Mutating a helical minibinder against a DUF3572 family protein

The target was a DUF3572 family protein from Alphaproteobacteria, possibly a single domain of it: MVSSFCAYSLIFFQGLISRMTQGSIKNSDEAETLALEVLQFVLADEVLQGRFMSITGITPIDFRQAVHEKEFLGGVLDFLLGNETDLLKFCEEYQIDPEQPSIARRLLPGYTNSD

The starting binder had 68 residues: MEEIERRIMRAEVVLEILVRRFRREIREKGGVSREEIREFRREIKRNVPELSYDGIEELIREIRREAQ

Predicted complex (target, then binder):
Amino acid sequence: MVSSFCAYSLIFFQGLISRMTQGSIKNSDEAETLALEVLQFVLADEVLQGRFMSITGITPIDFRQAVHEKEFLGGVLDFLLGNETDLLKFCEEYQIDPEQPSIARRLLPGYTNSD
Amino acid sequence: MEEIERRIMRAEVVLEILVRRFRREIREKGGVSREEIREFRREIKRNVPELSYDGIEELIREIRREAQ
């Protein structure tokens, strides 16, 4: 917390202000950006990170490629949406309407309950 | 999971967020000013210190090429 020189300082403030003033997510680019912010939230919490890595099997090297992939980012939203407690915590911390992650999910590929 | 691996993952995520916002600014405004480019460099260096200035310049060139 005191050491704010890490990834949260400027990005958090800029992202928070932008989202609060823009409202609803409208396109896949905005949905992917929200998914990346969810991933940022997950990686900041050791317990969430551990669960995420265990479920997905992704490795640190894979992140460089994965953060560009719409299907992976859809999976990040699925991870969040699958746990209401985590969903509400994310939305409170990032000051996002709790409906926005589900709206974003529908804008990304792989939105089904198959495999 | 090693601490260095966690830093790498966080850096990749933060970098992509910054890149997407910069791309969106270019698309919405039809270009970016030198001040906005300077601010982008500063944000990347603050949040992704592992990326060299040469790497940042390559990234900026790639993003601008994409927008042509």

In the starting model, the binder's first helix lay across a largely helical site. Target residues L36, L39, L43, M53, P60 and F63 formed a nonpolar surface, bordered by the acidic D29, E32, E37 and E46 and the basic R19 and R64. All structures and binding changes described here were computed, not measured in a laboratory. Each mutant of the binder was made from the best design so far and compared with it.

The first mutant combined R24M and E43Q. R24, on helix 1, only grazed target D29, and E43, on helix 2, had no stable contact. The pair yielded a binder predicted to be about equivalent to the start and was not kept. M24 rested on target T33 and Q43 on target F12, but binder R20 lost its salt bridge to target D29, so gains and losses may have cancelled.

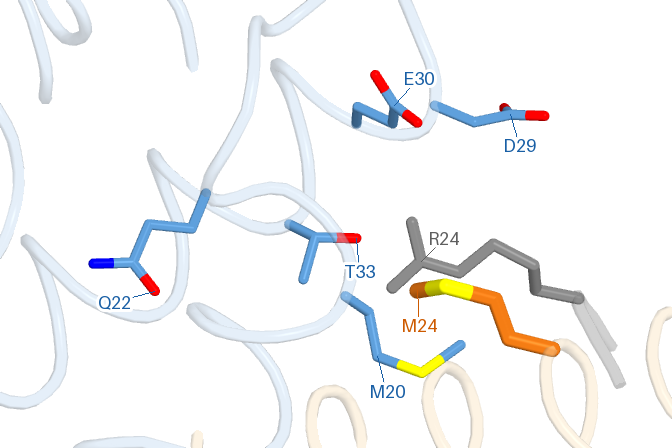
R24M near target D29, E30 and T33, with the old side chain in gray, the new one in orange and target residues in blue. Only one of the repeated predictions is pictured each time, with dashes for its possible hydrogen bonds; the text follows the consensus of the predictions, so the two can differ.

R10P and R20K both altered helix 1. R10 had touched target L43 and hydrogen-bonded to its backbone, while R20 formed salt bridges with target D29 and E32 and lay against L36. The predicted affinity trailed far behind that of the start. No reliable bound structure emerged. Proline lacks a backbone NH and may have disrupted the helix, although the shorter lysine could also have contributed.

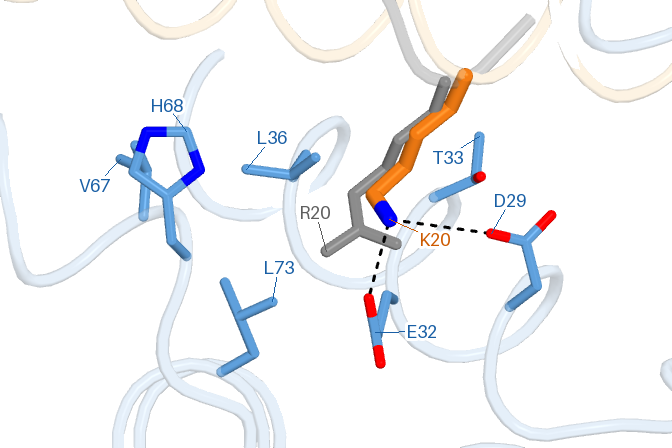
R20K with target D29, E32 and L36.

Next came E5L and V13Y, on the same helix. E5 had touched target P60, and V13 sat against target L39, Q40 and F63. In this mutant, predicted recognition of the target was far poorer. The binder could not be placed with confidence, but a plausible cause is that tyrosine was too large for the space valine filled.

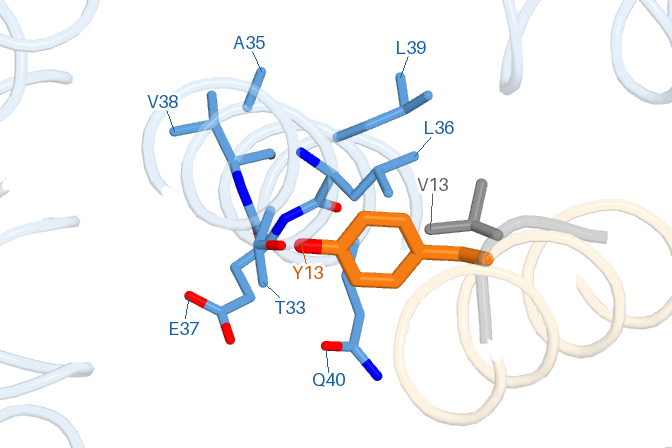
V13Y, laid onto the earlier design's pose, with target L36, L39 and Q40.

V13S changed that same valine, alongside R46T at a helix 2 position with no lasting target contact. These mutations left the design a much weaker binder in the prediction. Its placement was again uncertain. Small, polar serine would probably cover target L39 and F63 less well than valine did.

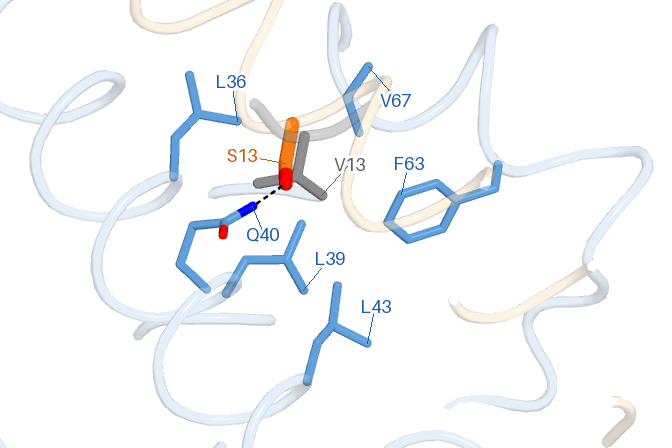
V13S among target L39, Q40 and F63.

V13M was then paired with M9T, one turn away, where methionine had reached target L43, M53, P60 and F63. The computed result was a large loss, with no dependable pose. Threonine may have been too short, or the new methionine too long. All three replacements of V13 fared badly, suggesting a snug nonpolar fit, though none was tested alone.

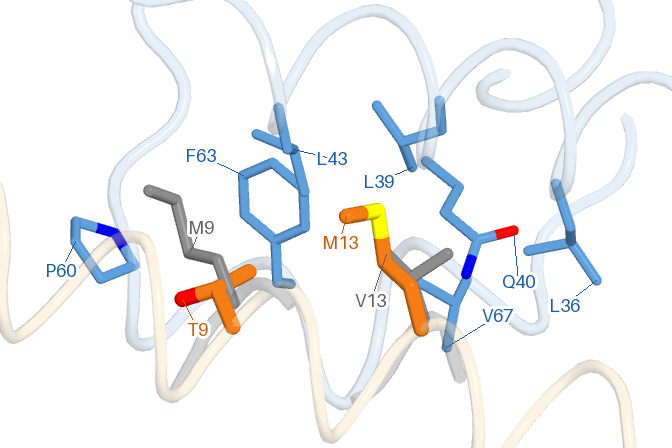
V13M and M9T, laid onto the earlier design's pose, with target L39, L43, P60 and F63.

R10K and R21K exchanged two helix 1 arginines for lysines. R10 had contacted target L43, and R21 sat near the like charge of target R19. Together they yielded a binder predicted to be tighter, and both were carried forward. K10 still touched target L43, without the hydrogen bond. K21 remained near target R19 but formed a salt bridge with target E37. Binder E12 also gained a salt bridge to target R64, and binder I17 reached target Q40. Better charge pairing may explain the gain.

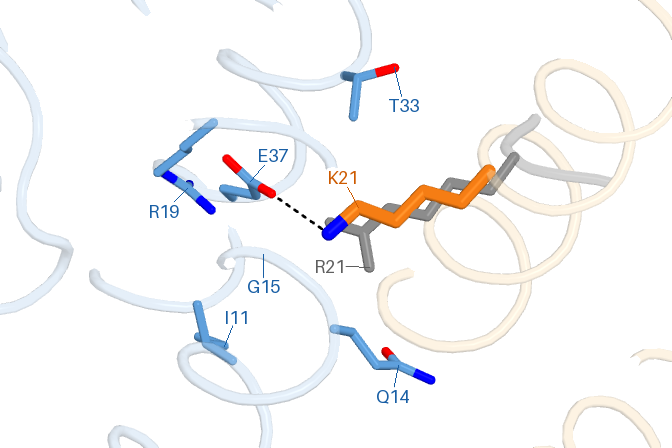
R21K with target R19, T33 and E37.

The following mutant carried E12I and R64L. Binder E12 had paired with target R64, whereas the binder's own R64, on helix 3, made no steady contact. The modelled affinity exceeded that of the best design so far, and both mutations were kept. I12 lay against target F63, R64 and V67, while L64 stayed off the interface. Burying nonpolar surface was probably worth more here than the salt bridge.

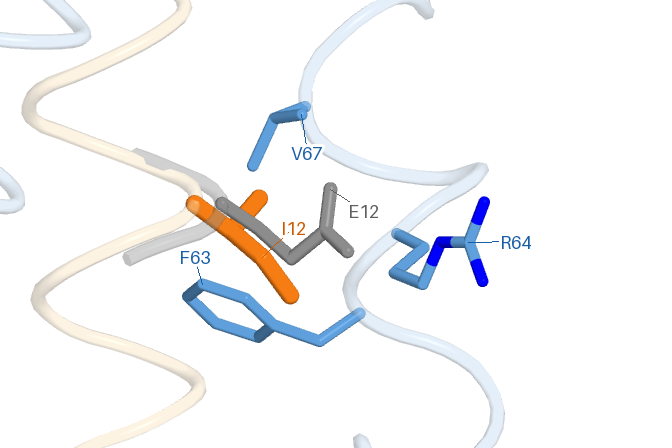
E12I with target F63, R64 and V67.

E5K and R6E reversed two charges early in helix 1. E5 had touched target P60, while R6 formed a salt bridge with target E46 and hydrogen bonds to target Q49 and the L43 backbone. Predicted recognition was poorer. The binder shifted, with K5 still on target P60 and E6 touching only target Q49. Placing an acid near target E46 was a likely cost.

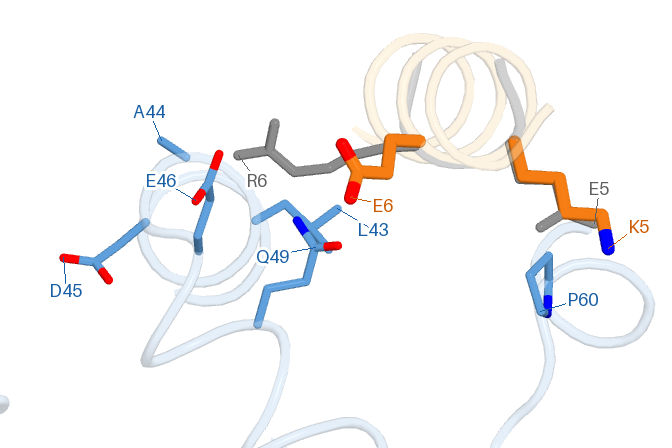
R6E and E5K with target E46, Q49 and P60.

R24D was tried with E35V. R24 now bridged to target D29 and hydrogen-bonded to target T33, though it lay near the positive target R19. E35, on helix 2, had no stable contact. The pair left an about equally good binder by prediction and was not retained. Neither new residue engaged the target, the pose moved, and binder R20 and R27 lost their bridges to target D29. Those charge pairs apparently added little in this design.

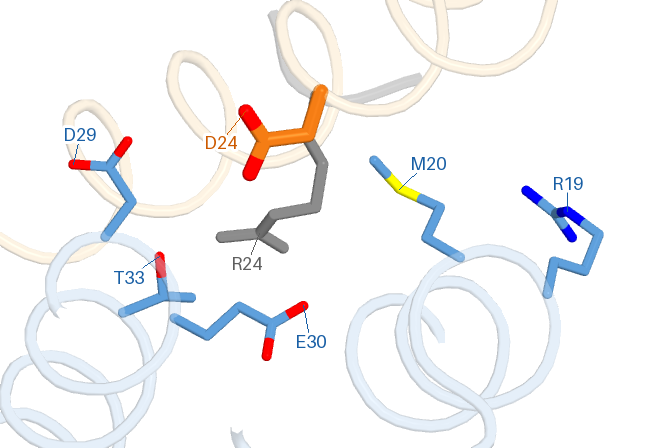
R24D with target R19, D29 and T33.

I17H and E25R both fell on helix 1. Binder I17 had nestled against target L36, E37 and Q40, and E25 had no regular partner. The prediction was a large loss of binding. H17 retained only target L36, and R25 made no steady contact. As the pose shifted, binder K21 lost its salt bridge and R6 its backbone hydrogen bond. A flat, polar ring seems a poor substitute for isoleucine here.

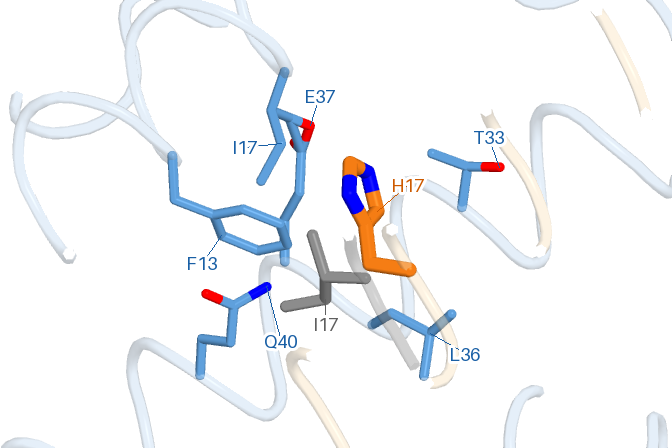
I17H with target L36, E37 and Q40.

M9I altered the methionine spanning target L43, M53, P60 and F63, and E43R changed a helix 2 residue that had no consistent contact. They yielded a binder expected to be roughly equivalent to the best design so far, which stayed in place. I9 kept all those partners except M53, and R43 found none. The binder moved, and its I12 and V13 left target F63. The contacts do not explain why these losses cost so little.

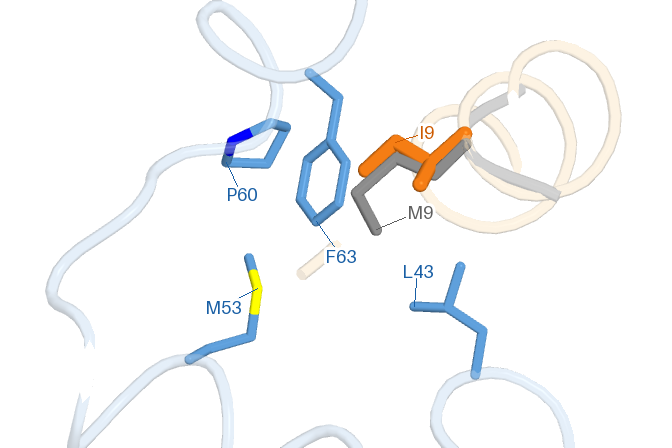
M9I with target L43, M53, P60 and F63.

R6L came with G55R. R6 had made polar contacts with target L43, E46 and Q49, while G55, on helix 3, had no stable partner. The predicted affinity surpassed that of the best design so far, and both mutations were carried forward. In a shifted pose, L6 leaned on target Q49 and R55 stayed off the interface. The contacts offer no clear explanation, but position 6 evidently did not need its salt bridge. Leucine favors helices and would avoid the repulsion suspected for glutamate.

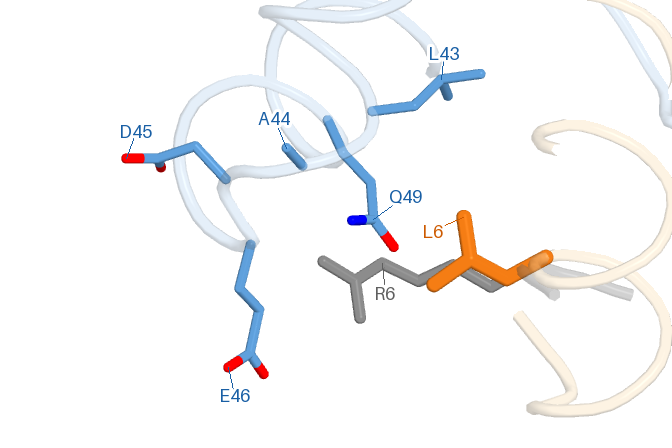
R6L with target L43, E46 and Q49.

I12F and E16R changed the middle of helix 1. I12 had touched target F63, R64 and V67, and E16 lay on target L36 and hydrogen-bonded to target H68. Modelled recognition was far poorer. Binder F12 kept only target R64, while R16 touched target L36, V67 and H68 without the hydrogen bond. Binder R20 also left target L36. Both larger side chains may have fitted badly.

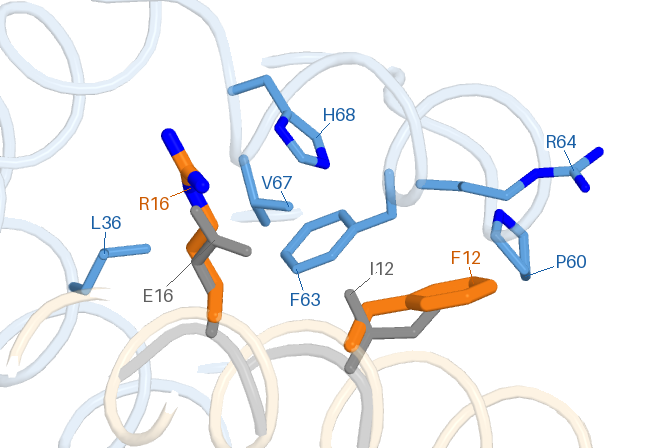
E16R and I12F with target L36, F63, R64, V67 and H68.

I17F and R20A replaced the isoleucine on target L36, E37 and Q40 and the arginine bridging target D29 and E32. They left a binder predicted to be much weaker. F17 reached target F12, L16, T33, L36 and E37, but A20 only brushed the surface. The pose changed, and binder K21 and R24 lost their salt bridges too. The ring's wider reach apparently could not repay the lost charge pairs, and it may itself have displaced the helix.

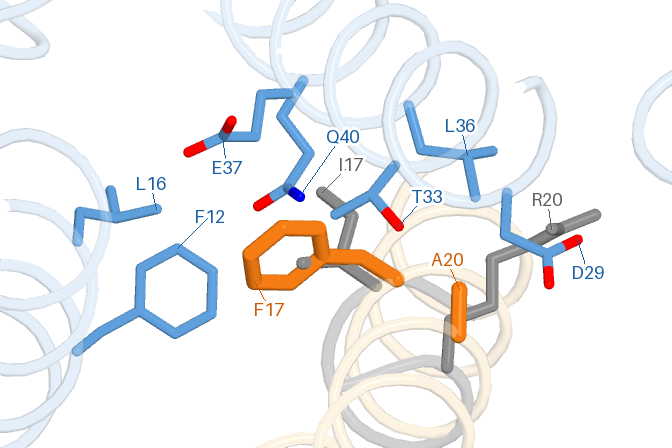
I17F and R20A with target F12, L16, D29, L36 and E37.

L18E was combined with R24N. Binder L18, on helix 1, had touched target I17, and R24 by now engaged target D29, E30 and T33. The computed outcome was a large loss. Neither replacement held a contact, and binder K21 came off target T33. Since R24M and R24D had been tolerated, the charge at position 18 is the likelier cause, although those mutations were made in earlier designs.

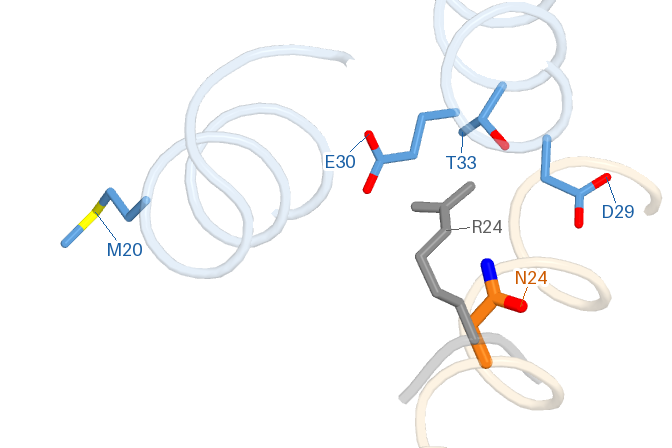
R24N with target D29, E30 and T33.

I17A and E25A shortened two side chains. Binder I17 had contacted target L36, E37 and Q40, and E25 just skimmed target L16. The pair yielded a looser binder in the model. A17 reached only target L36, and A25 had no steady partner. Binder V13, V14 and E16 picked up contacts, but these probably did not replace the missing bulk.

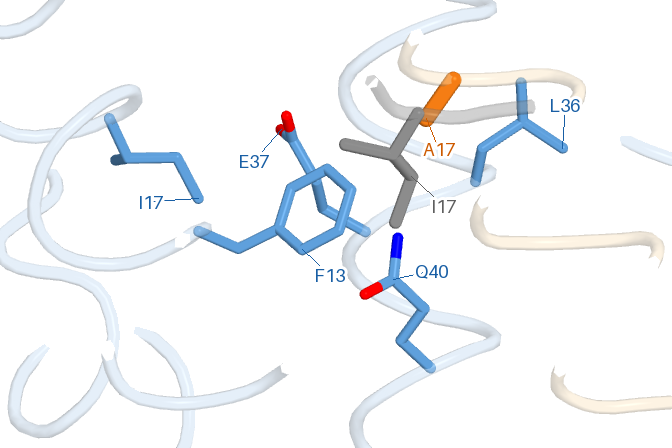
I17A with target L36, E37 and Q40.

K10N was paired with I12F. K10 had rested on target L43, and I12 on target F63, R64 and V67. The expected affinity trailed that of the best design so far. N10 touched target F5 instead of L43, and binder F12 missed target V67. Both mutants containing I12F lost that contact at position 12, hinting that isoleucine's shape suited the patch better, though neither isolated the mutation.

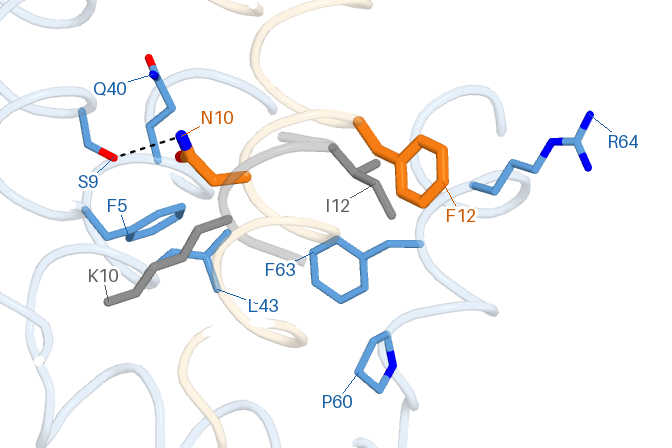
I12F and K10N with target F5, L43, F63 and R64.

F40Y and N47F changed two helix 2 residues without stable target contacts. Predicted recognition was poorer. F47 met target F12 and binder L6 gained target L43, but Y40 found no partner and binder I17 lost target Q40. The contacts leave the cause unclear, though the mutations may have disturbed packing between the binder's own helices.

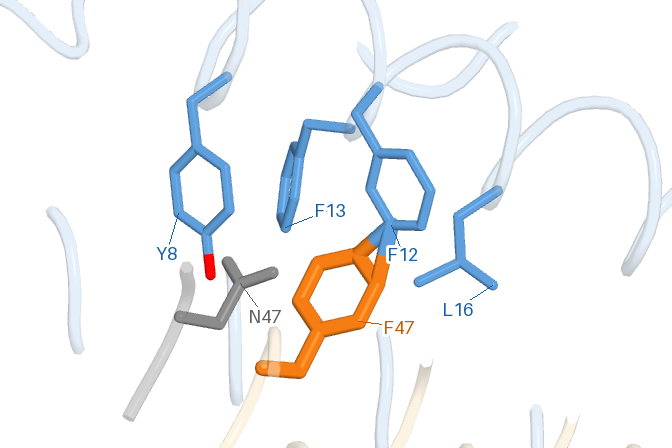
N47F with target Y8, F12, F13 and L16.

The best design overall carried R6L, R10K, E12I, R21K, G55R and R64L. It had a confidently modelled interface and was predicted to bind far better than the start. Its sequence was: MEEIELRIMKAIVVLEILVRKFRREIREKGGVSREEIREFRREIKRNVPELSYDRIEELIREILREAQ

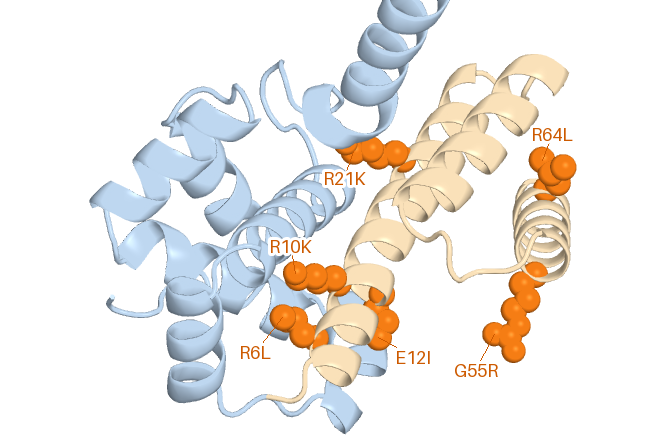
The final complex, with the target in pale blue, the binder in pale orange and the side chains that differ from the start as orange spheres.

For this target, the predictions favored an interface carried by helix 1, with medium-sized nonpolar side chains at its center. Binder M9 covered target L43, M53, P60 and F63, and isoleucine was tolerated in its place. Binder I12 suited target F63, R64 and V67, binder V13 fitted target L39, Q40 and F63, and binder I17 covered target L36, E37 and Q40. On the flanks, binder L6, K10 and L18 rested on target Q49, L43 and I17, respectively.

Around that center, the favored design offered complementary polar groups: E16 for target H68, R20 for target D29 and E32, and K21 for target E37. Position 24 appeared more forgiving. Because mutations came in pairs, individual effects remain inferences, but the predictions argued against proline within helix 1, acids at positions 6 and 18, aromatic rings at 12, 13 and 17, shrinking V13 or I17, and replacing E16 or R20.